# Designing a nanobody against a DUF3237 domain-containing protein

Our target is a DUF3237 domain-containing protein from Rhodobacterales: MRVTDIGAKAALPKPEIALRAAIRAEIGPAVEFETTHGWTRSVCPITGGVMRGEGLDGMIIPGGADFAQLLPDGSYAIEARYCVRLADGVTVMITNAGRMFPHASGGFQGRTRAAFETPAGPYAWLSEAVFFGTAQSERGDDHTVFIELWEALL

Our starting nanobody, numbered sequentially along the chain: EVQLVESGGGVVQPGGSLRLSCAASGFTDDSYPMYWYRQAAGIERELIASITSRGSTYYVDSVKGRFTISRDNSENTMYLQMNSLRAEDTGLYYCAAQRTGKSWVSAEIYWGQGTLVTVSS

This is the structural model for those sequences.
């Protein structure tokens, strides 16, 4: 079904996606408690890591966190917020939010939406772009998250 | 190694009752939430009830008021009391448990083999 089937004079562009960055985030032990509403708050410090991409190499600055919720179905709703110091010294902030589900490999895997905040200058385009994310943990590794950020292009 | 073993499935008439059990072993602590899922033919496995280690429960609407989840942490066993059974409850019932590891990053989910429940006249 396209919009021309319902009255548009022309089709909209078909989006493409492009890989922009890969992230390895390092995390510390979570603080967890069961809330009065029956889900569990899990606050997981982000202690470091790396970002790699064309023009986007950098290091994660410690002090961010993932404000996750363990939901009754066993999945997690996540919202990570952290800064990256890029190789040229510029700092950007990332917010990455989504849902993580058990995966056949034994860890968790999911899809996210990511947003950047940037200073003025050569990275400002990141704050205008639309990013889809994928993220994964691995069985037996309790301190590392792998993330890819994919830009939606028209 | 973590193992989950279900029992208690069988054939029952509509309106009848069954009690399912899930014995858990291989966990190093008892802070793990546990779940019952069911899978009808041709449908993906769906959550029906959950229970935390502290006893907080959750039910999907289709079983609320008819099914009761419980656990006995001293026996590492979870139960599902199913009352007022309907034909739509027919399916393979799976136990699951989540080793939470203190964050989603270290969390792992484990499944049992399933026990069959058939509701028919």
């Amino acid at each position: 079904m396209r919009v021309t089937d319902i009255g548009a004079k022309a089709a909209l562009p078909k989006p493409e996606i492009a890989l922009r960055a890969a992230i390895r985030a390092e995390i510390g032990p979570a603080v967890e408690f069961e809330t009065t509403h029956g889900w569990t708050r899990s606050v997981c410090p982000i202690t470091g890591g790396v970002m790699r991409g064309e023009g986007l190499d950098g290091m994660i600055i410690p002090g961010g966190a993932d404000f996750a919720q363990l939901l009754p179905d066993g999945s997690y709703a996540i919202e990570a917020r952290y800064c990256v110091r890029l190789a040229d010294g510029v700092t950007v902030m990332i917010t990455n939010a989504g849902r993580m589900f058990p995966h056949a490999s034994g860890g968790f895997q999911g899809r996210t939406r990511a947003a950047f905040e940037t200073p003025a200058g050569p990275y400002a385009w990141l704050s205008e772009a639309v990013f889809f994310g994928t993220a994964q943990s691995e069985r037996g590794d309790d301190h590392t998250v792998f993330i890819e950020l994919w830009e939606a292009l028209l | 190694e973590v193992q989950l073993v279900e029992s208690g499935g069988g054939v029952v008439q509509p309106g009848g009752s069954l009690r399912l059990s899930c014995a858990a072993s291989g966990f190093t602590d008892d802070s793990y939430p546990m779940y019952w899922y069911r899978q009808a033919a041709g449908i993906e496995r769906e959550l029906i009830a959950s229970i935390t280690s502290r006893g907080s429960t959750y039910y999907v609407d289709s079983v609320k008021g008819r099914f009761t989840i419980s656990r006995d942490n001293s026996e590492n066993t979870m139960y599902l009391q199913m009352n007022s059974l309907r034909a739509e409850d027919t399916g393979l019932y799976y136990c699951a448990a989540q080793r939470t590891g203190k964050s989603w990053v270290s969390a792992e989910i484990y499944w049992g083999q399933g026990t069959l429940v058939t509701v028919s006249s």

The structures and binding effects here are computed, not measured, and may be mistaken.

## Round 1: Y35R

The Y35R variant is a keeper, predicted to bind far better than the start. The tyrosine, in CDR1, rests against the target's G74. Arginine instead hydrogen-bonds to the backbone of target P72 and lies against D73. A long, positive side chain plausibly suits this acidic loop, even though CDR3 gives up some packing.

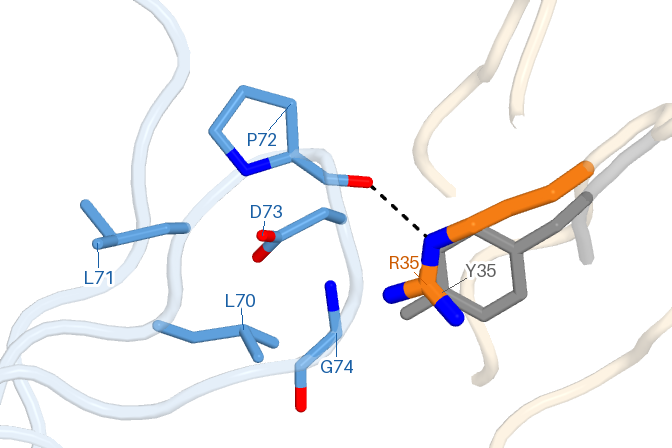
Y35R beside target P72, D73 and G74, with the old side chain gray, the new one orange and target residues blue. Each close-up shows one of several predicted models, with close polar atoms joined by dashes; the text counts only contacts that most of the models share.

## Round 2: P33M and E108R

This pair, compared with the best design so far, is predicted to enhance affinity. Proline 33 only grazes target L70, whereas methionine settles against L70 and P72. In CDR3, E108 has no stable partner, whereas arginine lies along target R139 and forms a salt bridge with D142.

The binder's R99, T100 and G101 also gain contacts, while its R35 loses the hydrogen bond. We cannot divide the credit, and both changes go forward.

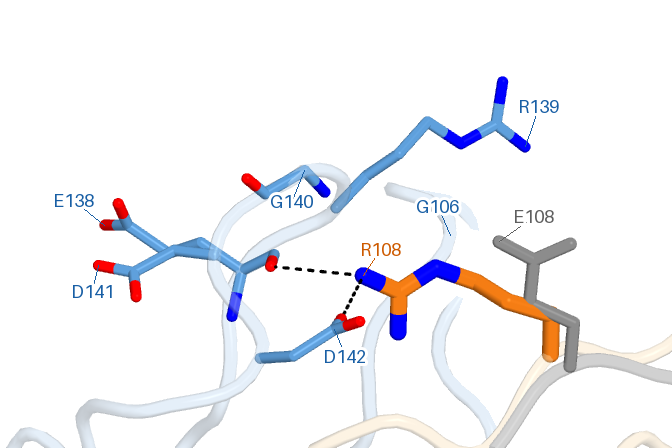
E108R near target R139, D141 and D142.

## Round 3: T100N

What T100N does to predicted binding is weaken it sharply. Threonine sits against target L70; asparagine merely brushes L70 and E32, and the binder's R99 loses its salt bridge to target D142. Threonine's methyl group probably suits a leucine better than a polar amide does. We keep T100.

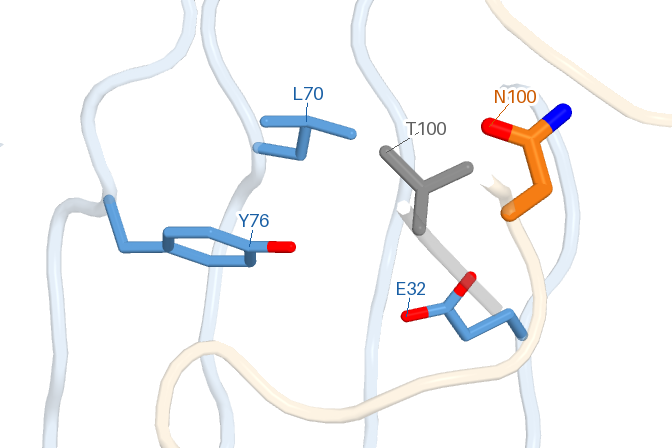
T100N with target E32, L70 and Y76.

## Round 4: W104Q

With W104Q, affinity will probably fall steeply. Consider what this CDR3 tryptophan does: it hydrogen-bonds to target D66 and fills a pocket lined by Y76, I78, M100, F108, Q136, S137 and V145. The glutamine variant cannot be placed reliably, so we have no new contacts to read. Losing the large ring is the likely cost, and W104 stays.

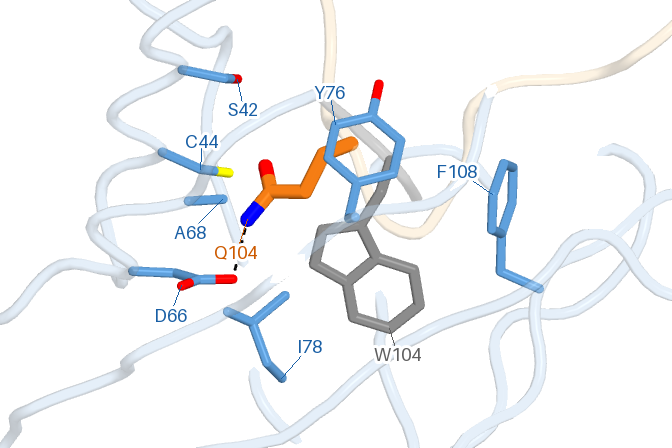
W104Q among target D66, Y76, I78 and F108.

## Round 5: M33Y and R35I

Together, M33Y and R35I weaken modelled binding. Tyrosine keeps methionine's contacts with target L70 and P72 and adds G74. Isoleucine, however, finds nothing to replace arginine's contact with target D73, and the binder's T52 lets go of target E34. Some added CDR3 packing apparently cannot compensate. Either change could be responsible, and we take neither.

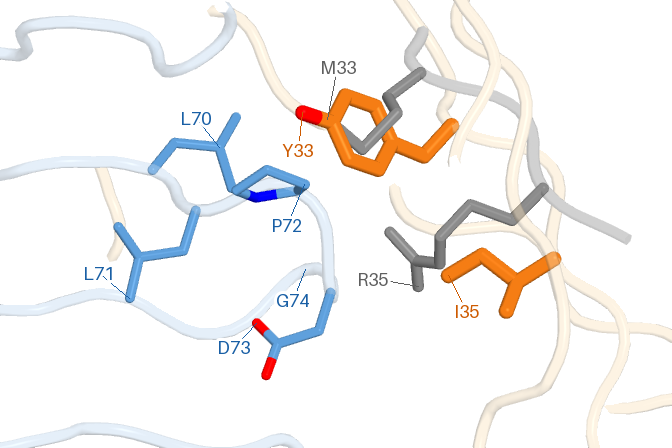
M33Y and R35I along target L70 through G74.

## Round 6: M33H

Note that M33H is expected to weaken the complex. Where methionine meets target L70 and P72, histidine hardly reaches L70. The binder's R35 shifts from target D73 to G74, and its T52 again loses E34. Despite new contacts elsewhere, a polar ring seems a poor substitute for a flexible, greasy chain. We keep methionine.

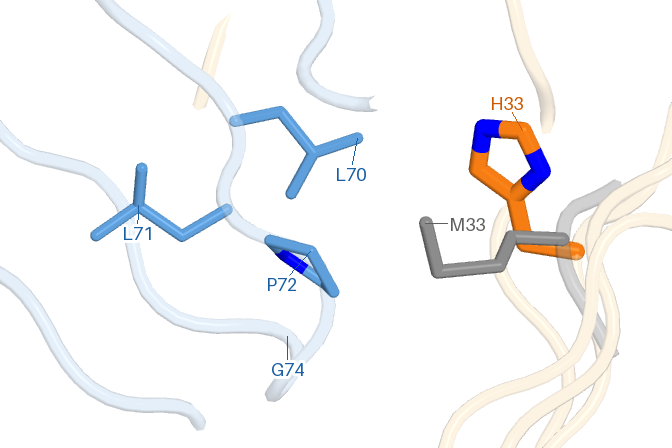
M33H beside target L70, L71, P72 and G74.

## Round 7: Q98D and K102R

The Q98D and K102R variant is one to drop, predicted to bind far worse. Q98 lies against target G74 and hydrogen-bonds to its backbone, while K102 only skims target A30 and E32. The variant has no trustworthy modelled position, so its contacts cannot explain the result. Aspartate is shorter than glutamine and lacks its hydrogen-bond donor, which might matter, but we cannot single it out.

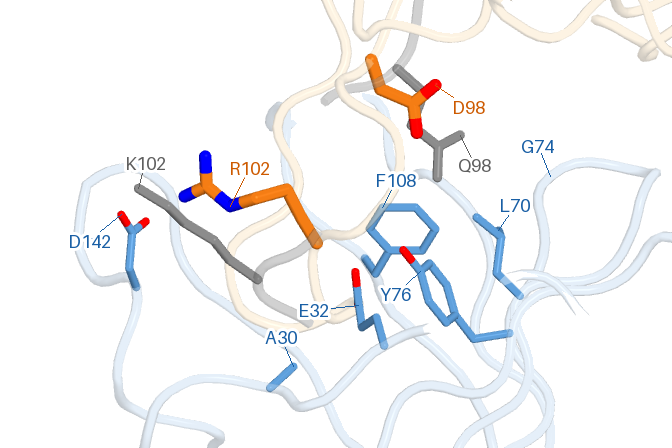
Q98D and K102R with target A30, E32, G74 and Y76.

## Round 8: S103G

S103G, compared with the best design so far, is predicted to raise affinity. Serine touches target C44; glycine trades that for a backbone hydrogen bond to target E32. Perhaps its flexibility helps the loop settle next to the tryptophan.

The binder loses its R99 salt bridge and a little packing from W104 and V105, so a better design need not keep every contact. We carry G103 forward.

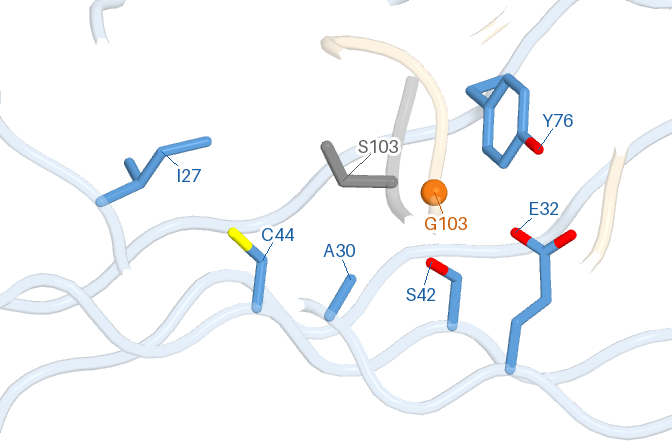
S103G near target E32, S42 and C44.

## Round 9: G103V and W104F

What G103V and W104F do to computed binding is weaken it greatly. Before the changes, glycine bonds to target E32 and tryptophan occupies its pocket; afterward, no dependable binding arrangement emerges. Valine may restrict the backbone, and phenylalanine is smaller than tryptophan and cannot hydrogen-bond to target D66. Both explanations are inferences, and we discard the pair.

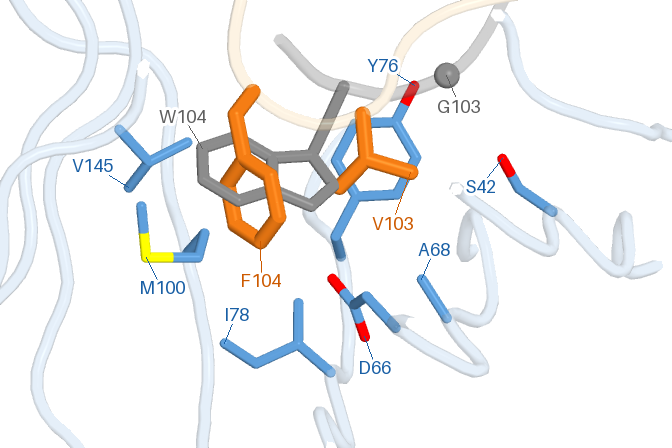
G103V and W104F with target D66, Y76, I78 and M100.

## Round 10: W104I and V105I

With W104I and V105I, affinity will probably drop a long way. I104 still touches target Y76, M100 and F108, but loses I78, S137, V145 and the bond to D66. I105 keeps valine's contacts with target I27 and D142 and adds S137 and H143.

Meanwhile, the binder's S106 and R108 lose target D142, and R108 sits near the similarly positive target R139. An underfilled pocket and charge repulsion may both contribute. Neither change stays.

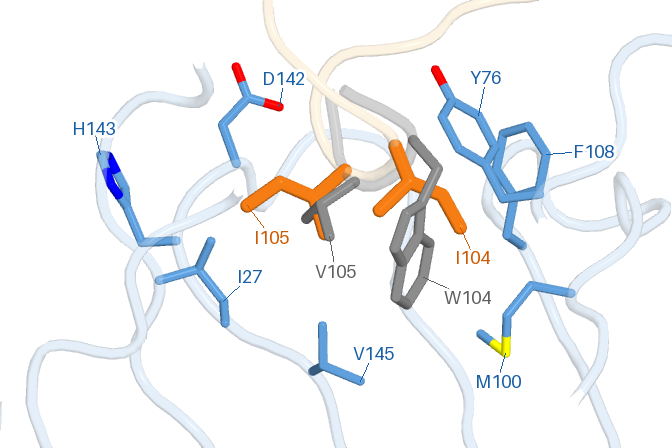
W104I and V105I among target I27, Y76, M100, F108 and H143.

## Round 11: Y58V and W104Y

Y58V with W104Y weakens predicted binding. In CDR2, valine touches target P72 just as tyrosine does. Y104 retains much of tryptophan's packing but misses target I78 and the hydrogen bond to D66, and the binder's S106 loses target D142. Tyrosine looks like a partial stand-in, although position 58 may share the blame. We set both aside.

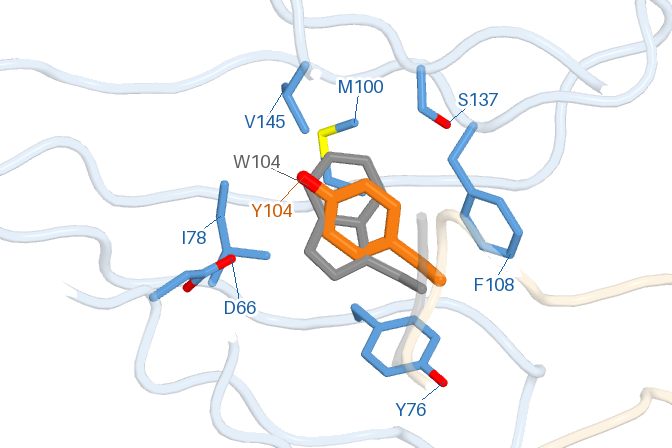
W104Y with target D66, Y76, I78, M100 and F108.

## Round 12: T52N

Note that T52N is expected to loosen the complex. This CDR2 threonine both hydrogen-bonds to target E34 and rests against it. Asparagine scarcely meets E34, and the binder's R54 loses it too, though the R99 salt bridge returns. Being polar is apparently not enough; the geometry seems to matter. T52 stays.

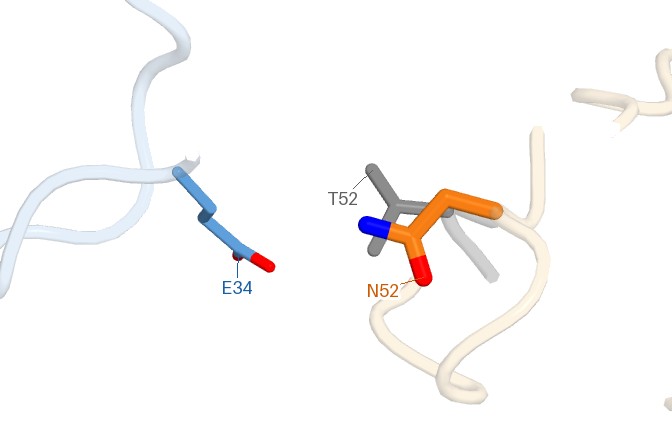
T52N beside target E34.

## Round 13: G103W and S106G

The G103W and S106G variant is a discard, with far worse predicted binding. Tryptophan exchanges glycine's bond to target E32 for packing against P29, D142 and H143. G106 replaces serine's packing against target D142 with backbone hydrogen bonds to G140 and D142. These contacts do not readily explain so large a loss, though extra bulk at 103 may disturb how the loop sits.

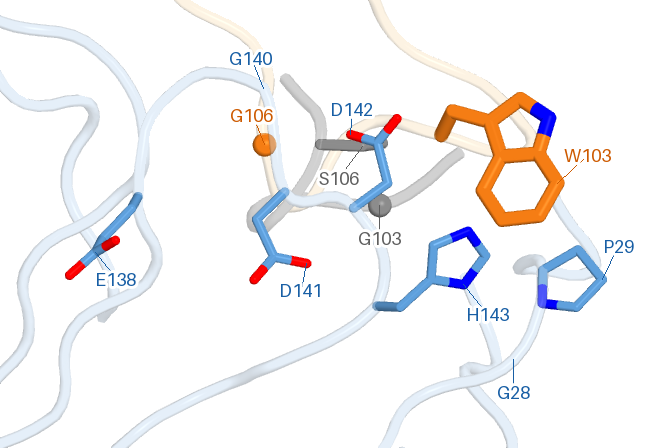
G103W and S106G near target P29, G140, D142 and H143, with the old binder laid onto the new pose.

## Round 14: S50I and S56G

These changes, compared with the best design so far, are predicted to reduce affinity severely. S50 hydrogen-bonds to the backbone of target P72, and S56 to target E34. Isoleucine only leans on target D73, and glycine makes no lasting contact.

The binder's M33, R35 and T52 also lose interactions, although new ones appear. The two hydroxyls may help position CDR2, and we keep both serines.

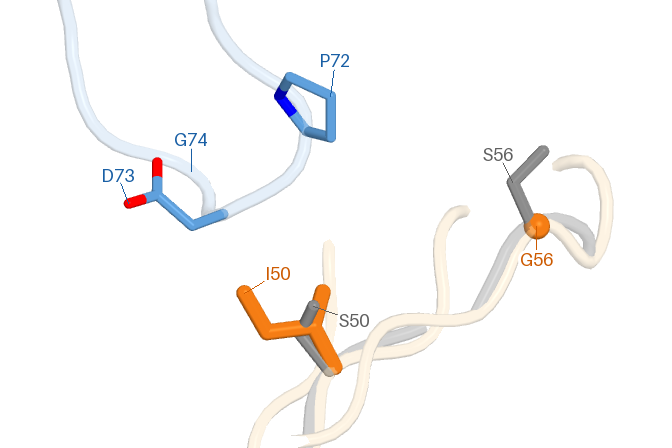
S50I and S56G with target P72, D73 and G74, the old binder overlaid on the new pose.

## Round 15: M33Y

M33Y on its own weakens modelled binding. Tyrosine holds target L70 and gains a hydrogen bond to T40, but gives up methionine's contact with P72. The binder's R35 picks up target P72, while its S50 loses that residue and its T100 loses L70. As with histidine, a ring here seems to unsettle neighboring contacts. Methionine stays.

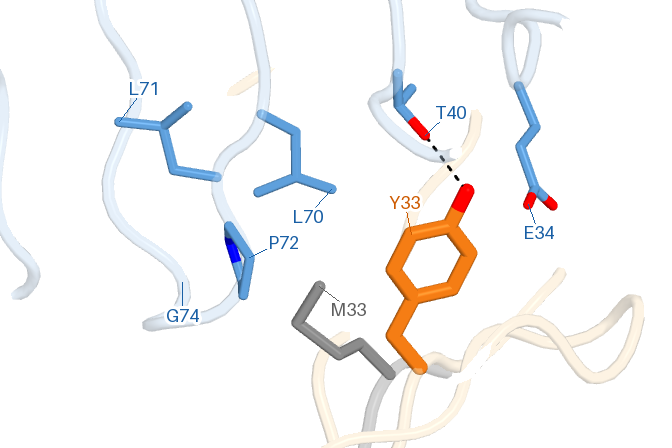
M33Y near target T40, L70 and P72.

## The design with P33M, Y35R, S103G and E108R

Our best design overall comes from round 8: EVQLVESGGGVVQPGGSLRLSCAASGFTDDSYMMRWYRQAAGIERELIASITSRGSTYYVDSVKGRFTISRDNSENTMYLQMNSLRAEDTGLYYCAAQRTGKGWVSARIYWGQGTLVTVSS

It is predicted to bind far better than the start, and its interface is modelled with confidence.

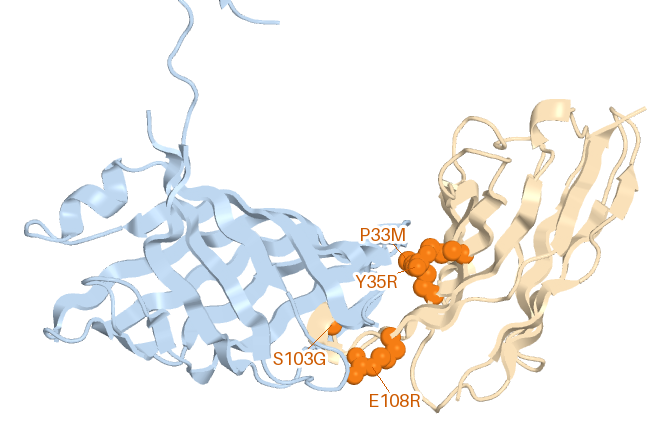
The whole final complex, target pale blue and binder pale orange, with side chains that differ from the start as orange spheres.

So what does this target want? In CDR3, the predictions favor tryptophan at 104, filling the largely hydrophobic pocket and bonding to target D66. Every variant replacing it fares worse, though only glutamine is tested alone. They also favor glycine at 103, bonding to target E32, and threonine at 100, against target L70. Arginine at 108 pairs with target D142 and glutamine at 98 holds target G74, but their support comes from paired changes.

Along the target's L70 to G74 stretch, the predictions favor flexible, hydrophobic methionine at binder position 33 and positive arginine at 35. In CDR2 they favor small hydroxyl side chains facing target P72 and E34: threonine at 52 and, judged together, serines at 50 and 56.

They argue against rings at 33, asparagine in place of either threonine, smaller residues at 104 and, less certainly, bulk at 103.